# Tuning an antibody against a bacterial acyl-CoA thioesterase

The target is an acyl-CoA thioesterase from Francisellaceae, a type of enzyme that cleaves acyl groups from coenzyme A. The site spans several β-strands, nearby loops and helices, and both ends of the chain.

Target sequence: MTTNPFKYITNIRFVDTDKYGHVNNSIYFNYFEEARTAWVYNSKQLISWAEQNSVQFVISEQCCKYILPLLHPNKIQVTQYIAKIGAASMEFEYEIRILGSDEVITRAKAKLACYNAKTGRLQKIPPQLKQLILEEND

Starting antibody Fv: VH: QVQLVQSGAEVKKPGASVKVSCKGSGYTFTDHTIHWVRQAPGQRLEWIGEIHPYRDVTRYNQKFKGRVTLTVDISASTAYMELSSLRSEDTAVYYCARLRVAPGNIDIWGQGTLVTVSS VL: DVVMTQSPLSLPVTPGEPASISCRSSQSLEKKYTIERLNWYLQKPGQSPQLLIYGVSDRASGVPDRFSGSGSGTDFTLKISRVEAEDVGVYYCMQLRHKPPTFGQGTKVEIK

Here is the predicted structure of the unmutated complex.
Amino acid sequence: MTTNPFKYITNIRFVDTDKYGHVNNSIYFNYFEEARTAWVYNSKQLISWAEQNSVQFVISEQCCKYILPLLHPNKIQVTQYIAKIGAASMEFEYEIRILGSDEVITRAKAKLACYNAKTGRLQKIPPQLKQLILEEND
Amino acid sequence: QVQLVQSGAEVKKPGASVKVSCKGSGYTFTDHTIHWVRQAPGQRLEWIGEIHPYRDVTRYNQKFKGRVTLTVDISASTAYMELSSLRSEDTAVYYCARLRVAPGNIDIWGQGTLVTVSS
Amino acid sequence: DVVMTQSPLSLPVTPGEPASISCRSSQSLEKKYTIERLNWYLQKPGQSPQLLIYGVSDRASGVPDRFSGSGSGTDFTLKISRVEAEDVGVYYCMQLRHKPPTFGQGTKVEIK
């Protein structure tokens, strides 16, 4: 894992909440997806590789531990850690906090497989790209 | 209340080593990177390095490469900075500081530890 | 290393009047979808630094609203709308966008 994870900042939207003002449990996975997407957009080498190889990232498993509720209105930080980079997979860990608070609201994990979208086959992550990703996120 | 308490002032001779401790309290020690920063008399603040207590990752300013070692004792909620091969220009106040996680900014500083290197 | 340049280096002020401190970085601090990691610290005489402003413009807990930060990219400003006697000390900007993290030279604010 890295000491300088990607820190995605976003607002809780009213439409994310139920009638009691709590963010719906399924919406949390959208926050994780947005953080992953933002992280990809900040990496030229990753974007280039993904375009050249028609890479599609597909969730193979994910889980979320709801420690405290999220309420509207709030600004949050989704902290994304790279837990592992496999041959054709990536594993991420997430923490959600209210911006300005040390208190962990949520912990989560996601495992993604890399596919070539044109062929439907697993797409190997080159060792050089793997090393670059780990160094760049430090 | 969140607090970092450092060890006391040290007087050392050139060529010696110093180890400064930094005890954290009032927060989850393992969630936060500890940074080390120094300030020589009349000089700007200078970053030395960082250590994450749980993820066991360290980074050093290249200026101090080979002379600084950062460690932690999780059970004691204490971080340590050891600086070896001391020179007179290493005379400074040494601070530990924690990185707030959300957002990732240095927010709480220890009281500082004066290290004096003189012959 | 990214060089942080503050102006002025010495700022005598009259209590009740505004003050402004400039900080310029040698490289852009922008990063998309996350906070710009430019902070301001105050080191009062005989004390360790204390956080005033993080993320360019957000006040730390307990910091009076007379302190405000602004800017983006390479140019940043700290303003004090009405200086009080307790505001004396050395103000530093700091960037954590690029490694190693670096500080400005400091701006000494004192009552004239």

Every structure and binding effect here comes from a prediction, with nothing measured at the bench. Antibody residues are marked VH or VL and numbered sequentially along each chain. Each mutant is built on, and compared with, the best design so far, the incumbent.

## 1. What does VH R55F/A102S do?

VH Arg55 rests against target Met1 and Tyr81. VH Ala102 touches target Gln77 and Arg97 and shares a backbone hydrogen bond with Gly100.

Predicted binding is much weaker. No reliable pose emerges, and this pair alone cannot show which mutation is responsible.

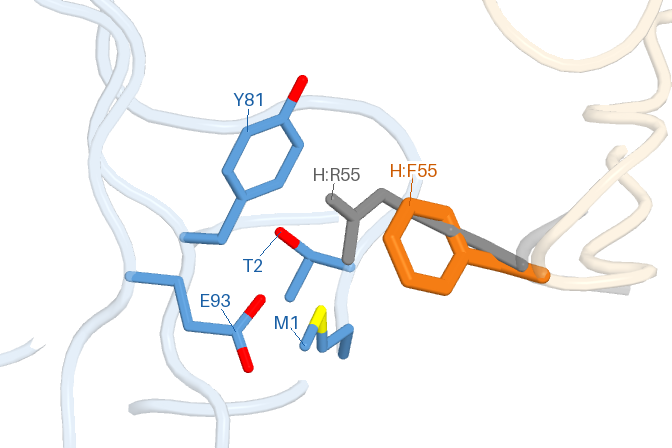
VH R55F overlaid on the earlier pose, with the old side chain gray, the new one orange, and target Met1, Thr2, Tyr81 and Glu93 blue. These views use one predicted model apiece and draw its polar contacts as dashes; the discussion ignores those that don't recur across predictions.

## 2. How does VH R98S/V101L fare?

VH Arg98 forms a salt bridge with target Asp102. VH Val101 lies against target Arg97, and its backbone hydrogen-bonds to Gln77.

The mutant comes out far behind in the prediction. Its placement is uncertain, so the lost charge, the longer side chain or both could be the cause.

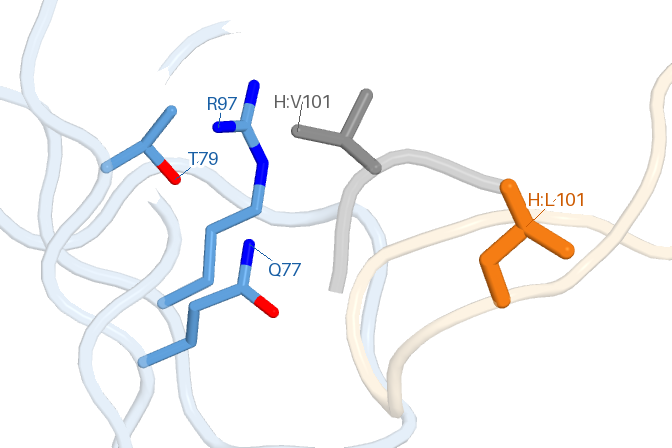
VH V101L overlaid on the earlier pose, near target Gln77, Thr79 and Arg97.

## 3. What about VH R55F alone?

This time only the arginine beside target Met1 and Tyr81 changes.

Predicted affinity decreases sharply, and no dependable complex forms in the model. R55F is therefore enough to account for the first result. Phenylalanine offers a ring but no charge or side-chain hydrogen bonds, which suggests that arginine's polar tip matters here.

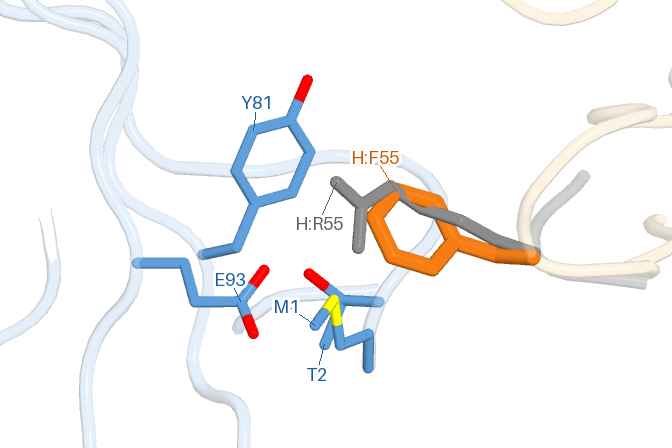
VH R55F on the earlier pose, beside target Met1, Thr2, Tyr81 and Glu93.

## 4. What happens with VH V101Y?

Tyrosine replaces the valine that meets target Arg97 and bonds through its backbone to Gln77.

This is predicted to weaken binding greatly. The new contacts are unclear, but a large ring may not fit where the CDR-H3 backbone runs close to the target's strands.

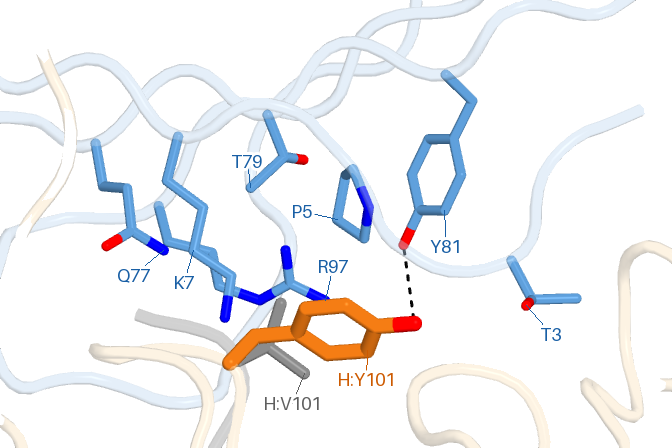
VH V101Y among target Lys7, Gln77, Thr79, Tyr81 and Arg97.

## 5. What does VH E50Y change?

VH Glu50, in CDR-H2, only grazes target Thr3.

Predicted binding is reduced, and the pose is unsettled. So slight a contact hardly explains the loss; perhaps the glutamate helps organize the neighboring antibody loops.

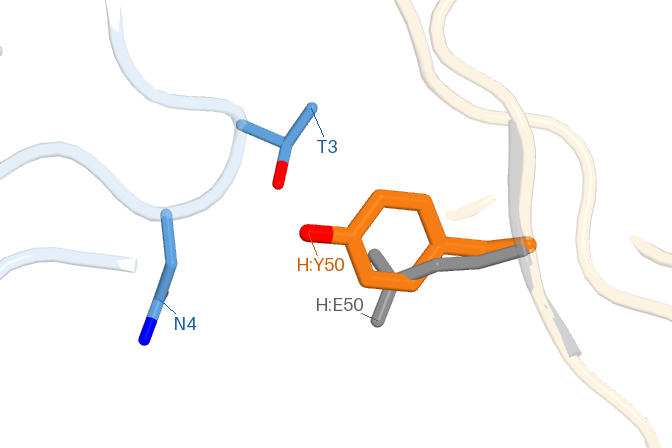
VH E50Y superimposed on the earlier pose, by target Thr3 and Asn4.

## 6. Where does VH A102T land?

Threonine replaces the alanine that sits against target Gln77 and Arg97 and pairs backbones with Gly100.

It comes out behind in the prediction, without a trustworthy pose. Threonine branches close to the backbone and may disturb the loop's hydrogen bonding.

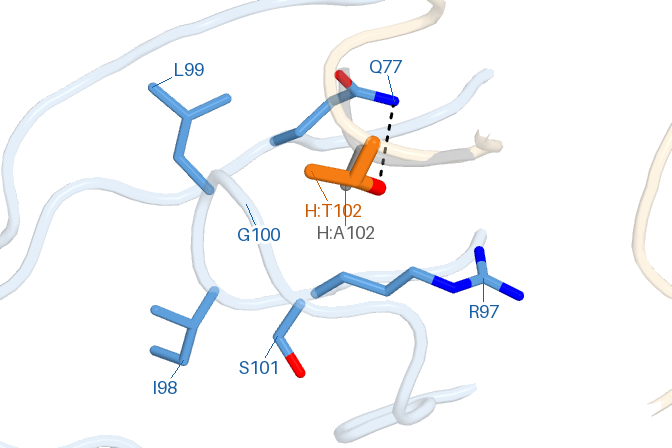
VH A102T with target Gln77, Arg97, Leu99 and Gly100.

## 7. What follows from VH G104R?

VH Gly104 just brushes target Lys7 and Gln77.

Predicted affinity decreases. The model cannot place this mutant with confidence. Arginine might be repelled by target Lys7, or the loop might need glycine's flexibility.

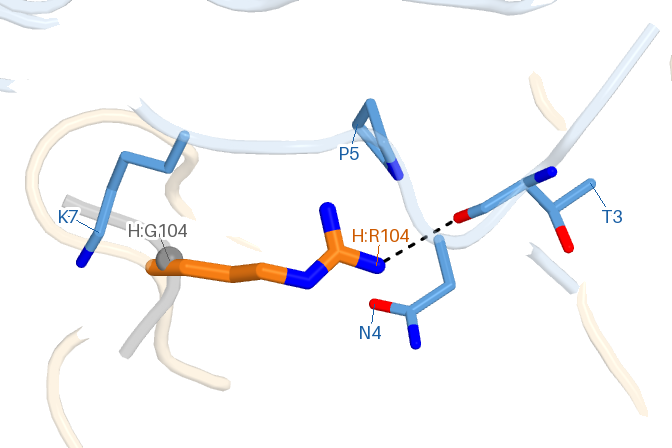
VH G104R near target Thr3, Asn4, Pro5 and Lys7.

## 8. How does VH R55F/A102L compare?

This pair changes VH Arg55, next to target Met1 and Tyr81, and VH Ala102, next to target Gln77, Arg97 and Gly100.

Predicted binding is weaker. The drop is smaller than with R55F alone, so leucine may offset some of it, though there is no reliable structure to show how.

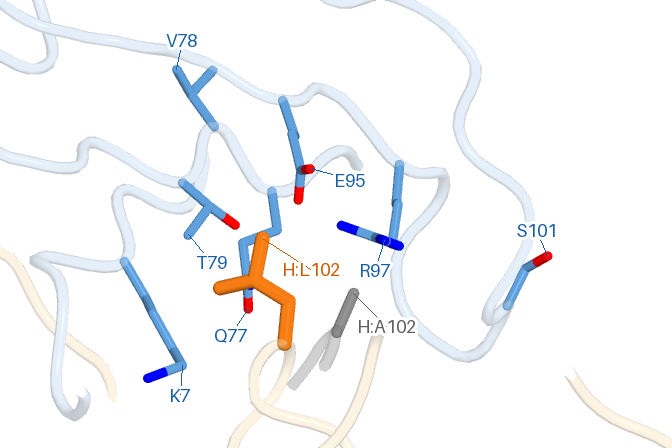
VH A102L laid onto the earlier pose, among target Gln77, Thr79, Glu95 and Arg97.

## 9. What comes of VH A102Y/VL K32H?

VH Ala102 contacts target Gln77, Arg97 and Gly100, while the backbone of VL Lys32 hydrogen-bonds to target Asn42.

Together the mutations are predicted to weaken binding. With the geometry unresolved, tyrosine's bulk cannot be separated from the loss of lysine. The starting design remains the incumbent.

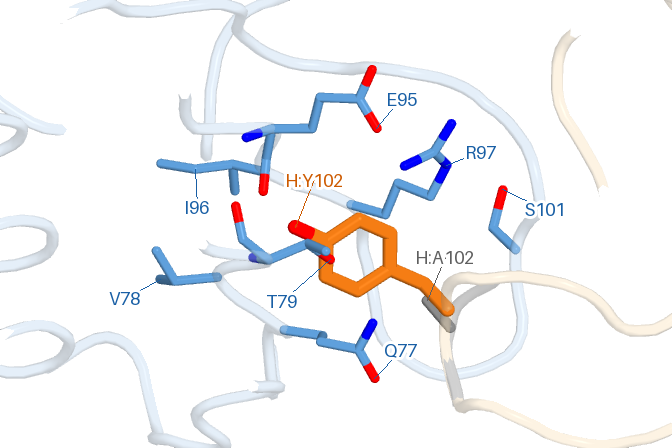
VH A102Y on the earlier pose, with target Gln77, Thr79, Glu95 and Arg97.

## 10. What is the effect of VH T33D?

VH Thr33, in CDR-H1, has no lasting contact with the target.

Predicted binding is improved, and this mutant becomes the incumbent. VH Asp33 makes no steady contact either, but the interface adjusts elsewhere. VH His52 now meets target Thr3, VH Tyr54 meets target Arg107, and VL Ile35 reaches target Leu99. Meanwhile VH Arg98 loses its salt bridge to target Asp102, and VH Arg100 stops leaning on target Gly100.

The benefit seems indirect, perhaps through loop shape or added negative charge facing a site with several basic residues.

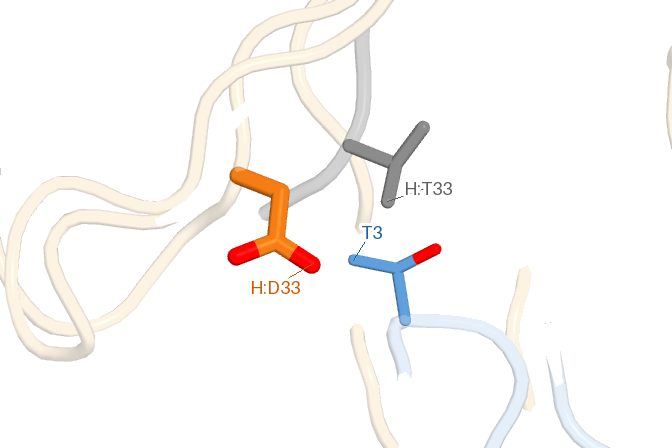
VH T33D with target Thr3.

## 11. What does VH V101I do?

With T33D carried forward, VH Val101 touches target Arg97 and makes backbone hydrogen bonds to Lys7 and Gln77. Isoleucine adds one carbon.

Predicted binding is reduced. VH Ile101 keeps those contacts, but VH His52 and VL Lys99 lose interactions with target Thr3, and VH Arg59 loses its salt bridge to target Asp138. The extra bulk may nudge the antibody enough to loosen distant contacts.

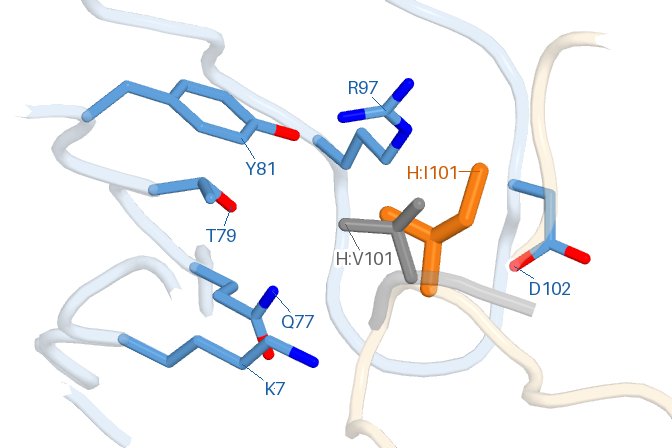
VH V101I beside target Lys7, Gln77, Thr79 and Arg97.

## 12. And VH V101I/VL I35F?

The same valine, by target Lys7, Gln77 and Arg97, changes along with VL Ile35, which nestles against target Ile9 and Leu99.

Predicted affinity decreases steeply, leaving no convincing pose. Since V101I alone costs less, the phenylalanine probably adds to the loss, perhaps because its rigid ring fits this aliphatic patch poorly.

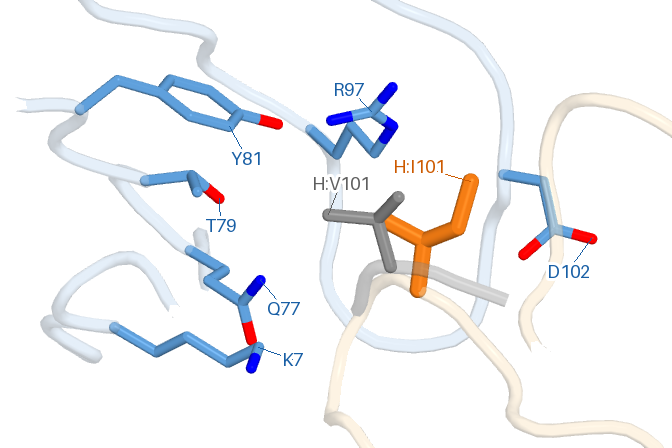
VH V101I in the double mutant, with target Lys7, Gln77, Tyr81 and Arg97.

## 13. How does VH I34M/R55F turn out?

VH Ile34 has no persistent target contact. In the incumbent, VH Arg55 touches target Met1 and Tyr81 and forms salt bridges with Glu93 and Glu95, though it also lies near the target's like-charged Arg107.

This mutant comes out far behind in the prediction, its placement uncertain. Removing the salt bridges is a likely cause, consistent with R55F alone; methionine's share is unknown.

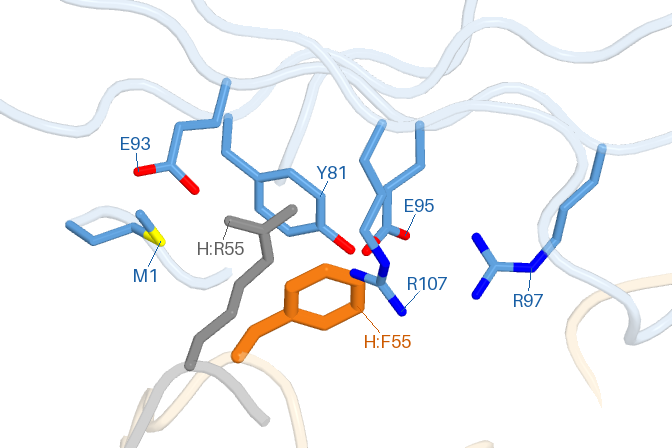
VH R55F overlaid on the earlier pose, near target Tyr81, Glu93, Glu95 and Arg107.

## 14. What happens with VH V101I/P103I?

VH Val101 contacts target Lys7, Gln77 and Arg97, and VH Pro103 rests on target Leu99.

Predicted binding is much stronger, making this the new incumbent. The pose shifts: the backbones of VH Ile101 and Ile103 both hydrogen-bond to target Lys7, and VH Ile101 stays against target Arg97. In CDR-H1, VH Thr30 gains a backbone hydrogen bond to target Arg107, while VH Asp31 gains one to target Arg97 and touches Glu103. In exchange, VH His52 leaves target Thr3, and VH Arg55 gives up target Met1 and its salt bridge to Glu95.

Because V101I alone is unfavorable, P103I makes the difference in this background, although it is never tested by itself. Removing proline's ring plausibly lets the loop settle differently against the target.

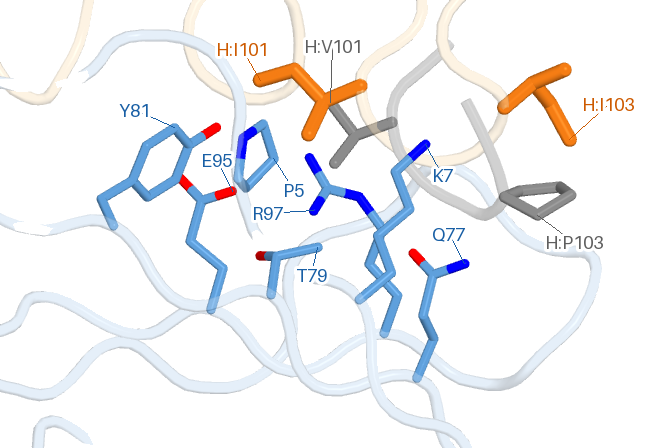
VH V101I/P103I with target Pro5, Lys7, Gln77, Glu95 and Arg97.

## What does this target want from a binder?

The best design overall carries VH T33D/V101I/P103I. Its predicted binding is much stronger than the starting design's, and its interface is modelled with confidence.

Final sequence: VH: QVQLVQSGAEVKKPGASVKVSCKGSGYTFTDHDIHWVRQAPGQRLEWIGEIHPYRDVTRYNQKFKGRVTLTVDISASTAYMELSSLRSEDTAVYYCARLRIAIGNIDIWGQGTLVTVSS VL: DVVMTQSPLSLPVTPGEPASISCRSSQSLEKKYTIERLNWYLQKPGQSPQLLIYGVSDRASGVPDRFSGSGSGTDFTLKISRVEAEDVGVYYCMQLRHKPPTFGQGTKVEIK

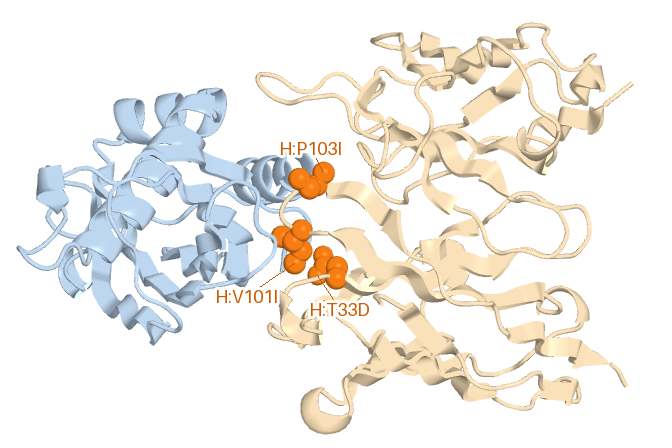
The final complex, with the target pale blue, the antibody pale orange, and the VH T33D/V101I/P103I side chains as orange spheres.

The predictions favor a CDR-H3 whose backbone, at VH 101 to 103, can hydrogen-bond to target Lys7 and Gln77. Ile-Ala-Ile serves best among the combinations tried, with glycine kept at VH 104.

Around that loop, they favor complementary charges: VH Asp31 with target Arg107, VH Arg55 with target Glu93, VH Arg59 with target Asp138, and VH Arg100 with target Asp102. Aspartate at VH 33 appears to help indirectly. Rings supply packing, with VH His52 on target Tyr81, VH Tyr54 on target Arg107 and VL Tyr33 on target Asn42. The polar VH Glu50, VL Lys99 and VL Arg37 hold the target's N-terminal loop.

The predictions argue against phenylalanine at VH 55, tyrosine at VH 50 or 101, threonine at VH 102, arginine at VH 104, and probably phenylalanine at VL 35. They also favor judging loop mutations together, since isoleucine at VH 101 is unfavorable with proline at VH 103 yet belongs to the best design.